The surface this nanobody covers on PTS cellobiose transporter subunit IIA is mostly helical. One stretch, near the target's N-terminus, offers methionine and valine side chains alongside a lysine and an asparagine. Another is more acidic, with aspartate and glutamate set among an arginine, a threonine and some nonpolar residues.

Target sequence: MDMEMIVMKLVVSAGNARSTAIEALRAAKNGEFDLAEEQMEDADRTILEAHEIQTEMIQNELNGNKVEVGLLMVHAQDHLMNAMTVMDLCKEMIDILRKNMVS

Starting nanobody: EVQLVESGGGLVQPGGSLRLSCAASGRIASILASGWFRQAPGKGRELVASIINYPDTTYYPDSVEGRFTISRDNAKRMVYLQMNSLRAEDTAVYYCAALTIDSDDEDYDYWGQGTQVTVSS

All the structures and binding changes described here are computed predictions, and none has been measured at the bench. Numbering runs sequentially along each chain, without an antibody scheme.

At the start, the binder's CDR1 reaches both stretches. Its R27 forms salt bridges with target D42 and E49, the backbone of I28, A29 and I31 makes hydrogen bonds to target D42 and N16, and L32 rests on target M8, K9 and V12. CDR2 contributes I52, N53 and Y54, while I101 of CDR3 lies against target E49, A50 and I53. Every substitution is in the binder, and each design is compared with its parent sequence, meaning the best one so far.

The interface with the target after R27E/I28Y/D105E is predicted to be far less stable, and no reliable bound pose emerges. R27E puts a negative charge where arginine paired with target D42 and E49, so repulsion is a reasonable suspect. However, position 28 also gains a bulky ring and position 105, which only grazes target M5, gets longer, so no single substitution can be blamed.

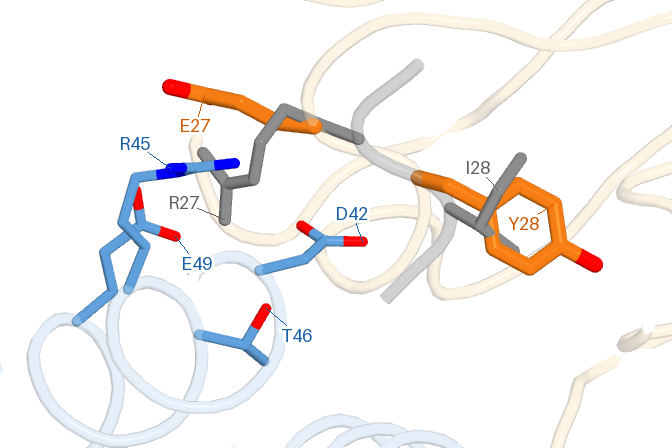
R27E and I28Y near target D42, R45, T46 and E49, with old side chains in gray, new ones in orange and target residues in blue. The close-ups each come from a single predicted structure, whose polar contacts are dashed; a bond that most other predictions lack is treated as absent in the text.

Variant L32F gives a predicted loss of affinity. The phenylalanine keeps this CDR1 position against target M8, K9 and V12 and reaches M5 as well. Touching more of the target need not mean fitting it better, and the ring may be too large for the loop to sit comfortably on the helix.

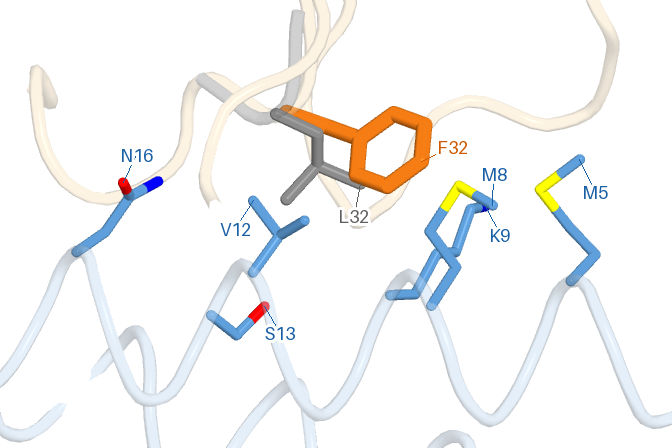
L32F with target M5, M8, K9 and V12.

The expected outcome of I28T/I52T/D102T is a gain in binding to the target. T28 keeps the backbone hydrogen bond to target D42, while T52 gives up the isoleucine's contact with target M8. In CDR3, D102 held a negative charge close to target E49, whereas neutral T102 packs against that glutamate. Binder A29 also picks up target T20. Relief of charge repulsion is a plausible explanation, although the substitutions are not tested separately. All three are carried into the new parent sequence.

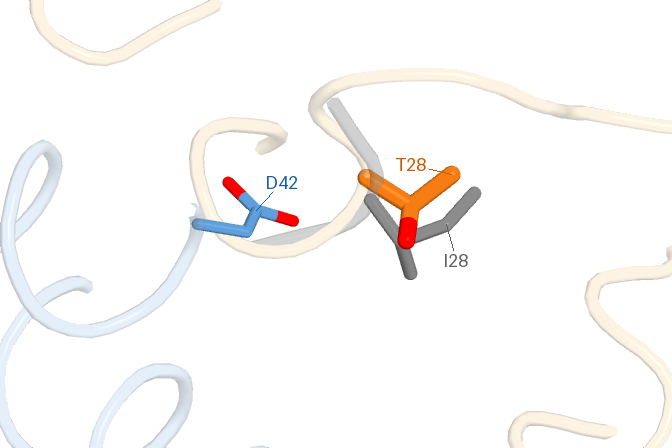
I28T beside target D42.

With I101G installed, the nanobody is predicted to be an inferior binder. Isoleucine covers target E49, A50 and I53, while glycine leaves only a glancing contact with target K9. Losing that packing probably costs binding, and glycine may also loosen CDR3.

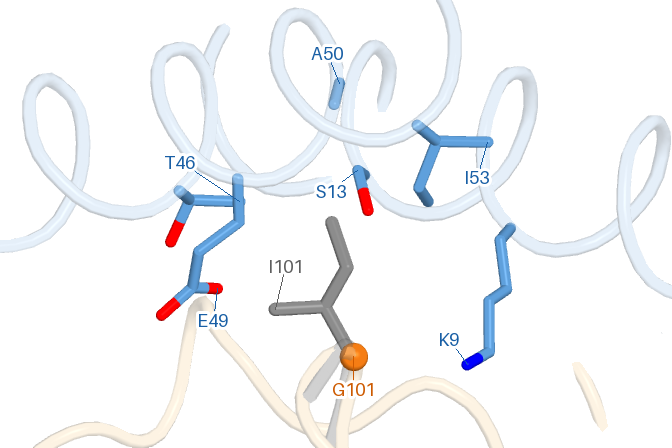
I101G with target K9, E49, A50 and I53.

After I31F/Y54W/I101F, the modelled interface is much less stable. In the parent sequence, the I31 backbone bonds to target N16, Y54 lies on target V12 and G15 and hydrogen bonds to S19, and I101 covers the patch around target A50. The variant cannot be placed on the target with confidence. Enlarging a side chain in every CDR may crowd the interface, but the individual effects cannot be separated.

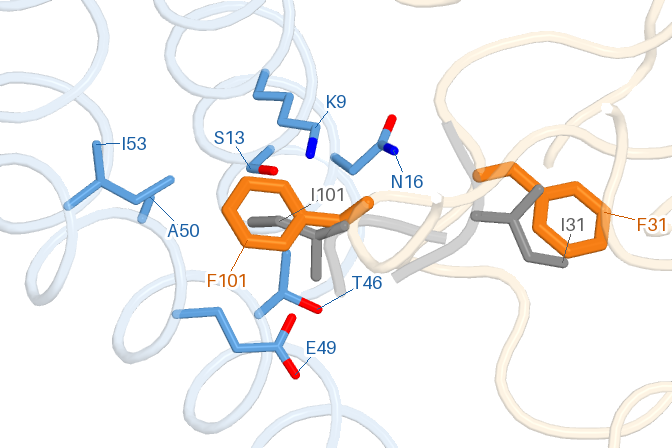
I101F and I31F with target N16, E49, A50 and I53.

Variant I101N shows a large predicted loss of affinity and has no dependable pose. Asparagine is close to isoleucine in size, but it brings an amide to a spot that includes target A50 and I53. Burying a polar group without good hydrogen bond partners is costly, which may be the trouble here.

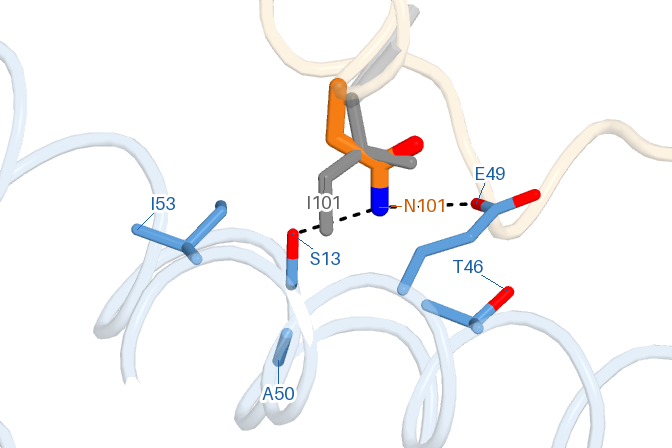
I101N among target S13, T46, E49, A50 and I53.

The computed outcome of S30I is a large loss of binding. S30 in CDR1 only brushes target D42, T46 and E49, yet with isoleucine there the complex has no convincing arrangement. Light contact does not guarantee spare room: a branched side chain may not fit, or may distort the loop.

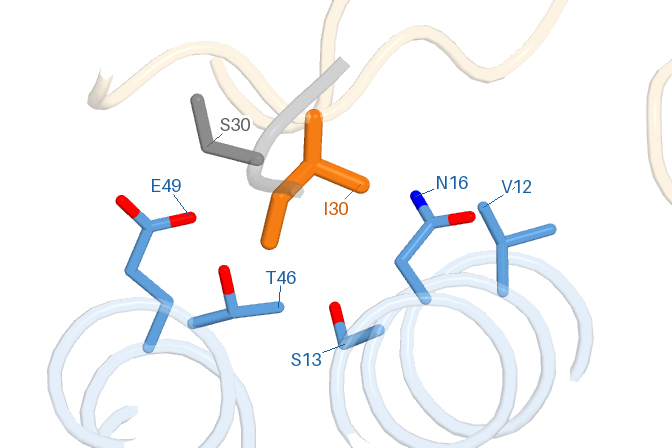
S30I near target V12, S13, N16, T46 and E49.

With T102G installed, the nanobody is expected to be a roughly equivalent binder. Threonine's packing against target E49 disappears and glycine makes no consistent contact, so that packing seems to be worth little. This fits the idea that removing the aspartate matters more than what replaces it, without proving it. The parent sequence keeps T102.

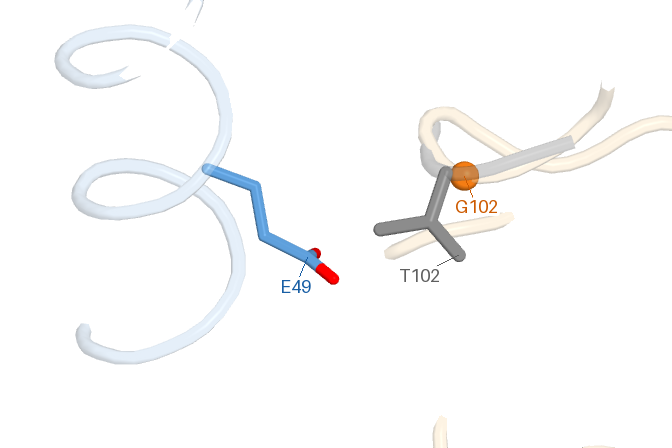
T102G beside target E49.

The interface after R27G/S30Q/Y54F is predicted to be far less stable, with no trustworthy pose to inspect. Glycine removes the side chain that pairs with target D42 and E49 and hydrogen bonds to T46. Glutamine adds bulk at position 30, and phenylalanine lacks the hydroxyl that tyrosine can offer target S19. Any or all of these could contribute.

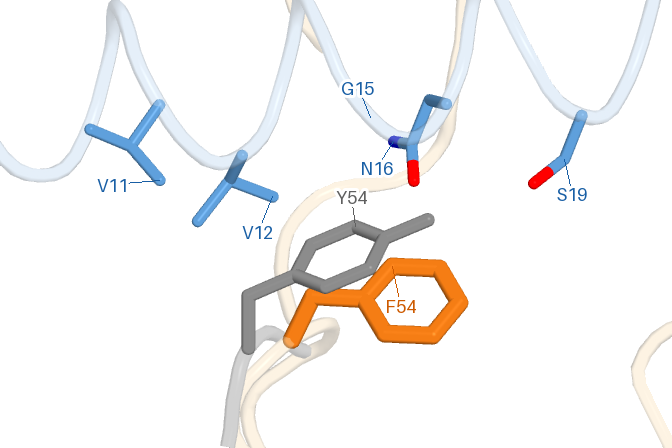
Y54F, laid onto the earlier design's pose, with target V12, G15 and S19.

For variant I101Q, predicted affinity falls steeply, and the binder's placement becomes uncertain. Glutamine is longer and more flexible than asparagine, but it too fails to stand in for isoleucine against target E49, A50 and I53. Together, the two amides suggest that this patch prefers a nonpolar side chain.

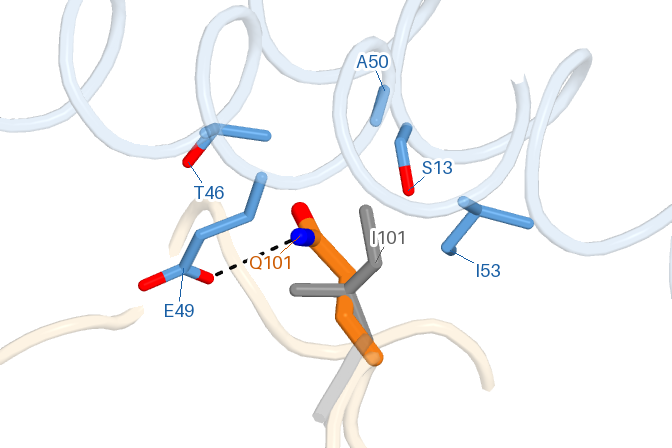
I101Q among target S13, T46, E49, A50 and I53.

The predicted outcome of L32V is a gain in binding. In the current parent sequence, leucine contacts target K9, V12 and S13, whereas valine contacts M8, K9 and V12. Nearby, binder A29 trades packing on target T20 for N16. Taken with the phenylalanine result, this suggests that a smaller hydrophobic residue lets CDR1 settle better against the helix. V32 joins the parent sequence.

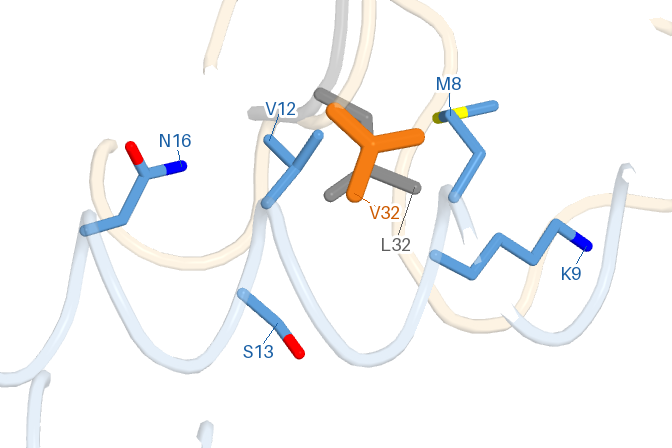
L32V with target M8, K9, V12 and S13.

With I31L installed, the nanobody is modelled as a weaker binder. Both residues hydrogen bond to target N16 through the backbone, and binder A29 regains its contact with target T20, so the contacts do not explain the loss. Isoleucine's branching might help to hold the shape of CDR1.

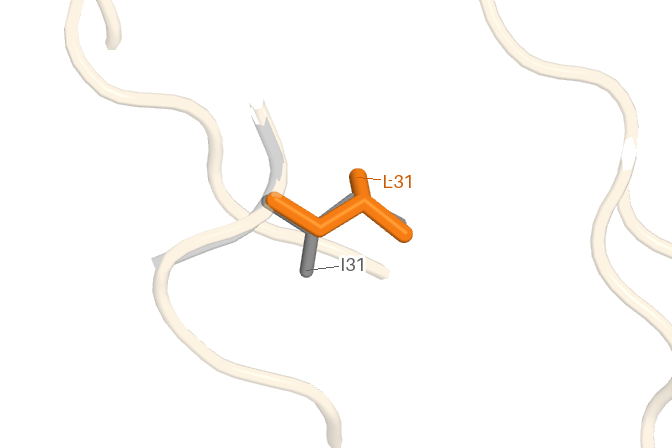
I31L, with no target residue close enough to be drawn.

After G26R, the computed interface is much less stable, and no clear binding pose remains. G26 sits at the start of CDR1, just skimming target D42. An arginine near an aspartate sounds attractive, but target R45 and binder R27 are close too. Glycine also permits backbone angles that other residues disfavor, so charge, bulk or loop strain could be responsible.

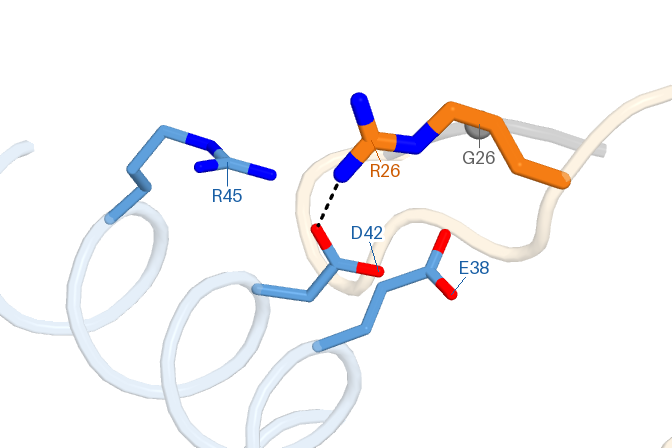
G26R near target E38, D42 and R45.

Variant A29N brings a large predicted loss of affinity. Alanine nestles against target N16 and D42, with backbone hydrogen bonds to both. Asparagine keeps the backbone bond to N16 and adds hydrogen bonds to target T20 and D42. However, the backbone bonds from binder positions 28 and 29 to D42 are lost, as is the packing of T102 on target E49. The larger side chain appears to gain its contacts by displacing the loop.

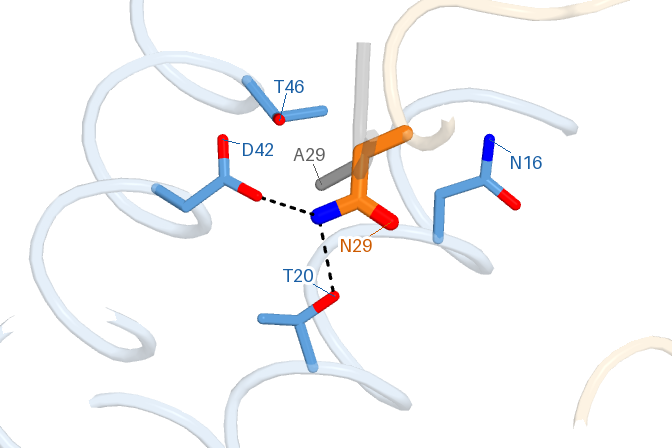
A29N with target N16, T20, D42 and T46.

The expected outcome of A29L is a large loss of binding. With leucine in alanine's place between target N16 and D42, there is no credible pose. Since a polar and a nonpolar replacement both fare badly, size is the likely constraint.

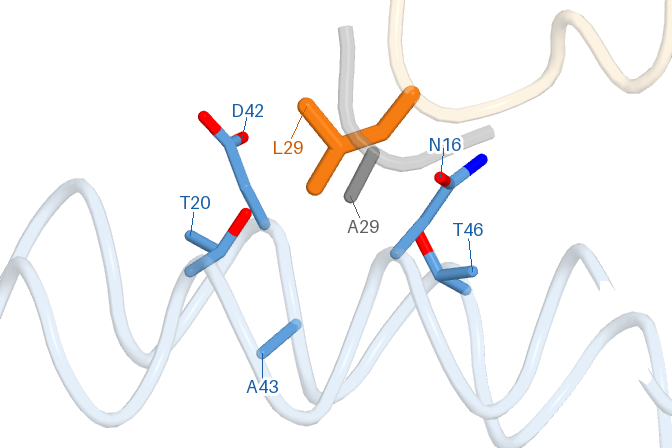
A29L with target N16, T20, D42, A43 and T46.

With I101V installed, the nanobody is predicted to be a superior binder. Isoleucine in this parent sequence touches target S13, E49, A50 and I53. Valine lets go of I53, keeps the others, and makes a backbone hydrogen bond to target K9, as position 101 did in the starting design. Trimming one carbon while keeping the beta branch may let the CDR3 backbone approach more closely. V101 is carried forward.

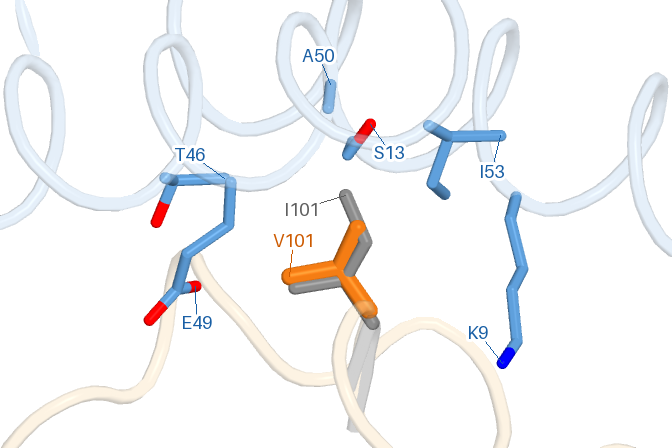
I101V with target K9, S13, E49, A50 and I53.

The interface after V101L is predicted to be far less stable. Leucine packs against target K9 and I53 in addition to S13, E49 and A50, but loses the backbone bond to K9. Elsewhere, binder S30 loses its backbone bond to target T46, V32 leaves target M8, and Y54 loses its bond to the backbone of target G15. Leucine branches farther from the backbone than valine or isoleucine, and that shape may lever the other loops out of place.

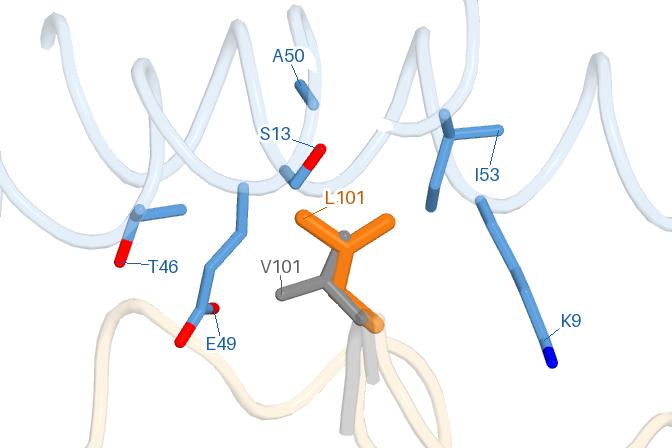
V101L with target K9, S13, E49, A50 and I53.

The best design overall carries I28T/L32V/I52T/I101V/D102T. It is predicted to bind far better than the starting nanobody, although confidence in its modelled interface is only moderate.

Final sequence: EVQLVESGGGLVQPGGSLRLSCAASGRTASIVASGWFRQAPGKGRELVASITNYPDTTYYPDSVEGRFTISRDNAKRMVYLQMNSLRAEDTAVYYCAALTVTSDDEDYDYWGQGTQVTVSS

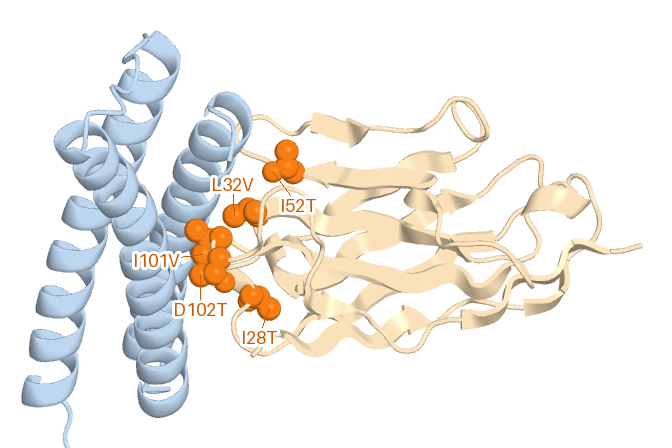
The whole final complex, with the target in pale blue, the binder in pale orange and the side chains that differ from the start as orange spheres.

For this target, the predictions favor a close-fitting CDR1 whose backbone, from T28 to I31, hydrogen bonds to target N16, D42 and T46. That means keeping G26, A29 and S30 small and preferring isoleucine to leucine at 31. The best design also retains R27 against target D42 and E49, and Y54 against target V12, G15 and S19, though both are only ever changed alongside other residues. Further contacts, untested by substitution, link binder N53 to target N16, framework R77 to target E23, S103 to target K9 and E106 to target M5.

At binder positions 32 and 101, the predictions favor compact hydrophobic side chains, with valine the best of those tried at each. At 102, beside target E49, threonine and glycine do about equally well, and a neutral residue is probably safer than an acid. The things to avoid are extra bulk at 26, 29 and 30, phenylalanine at 32, and glycine, amides or leucine at 101. On this surface, a side chain that adds contacts at the expense of backbone hydrogen bonds is predicted to weaken binding.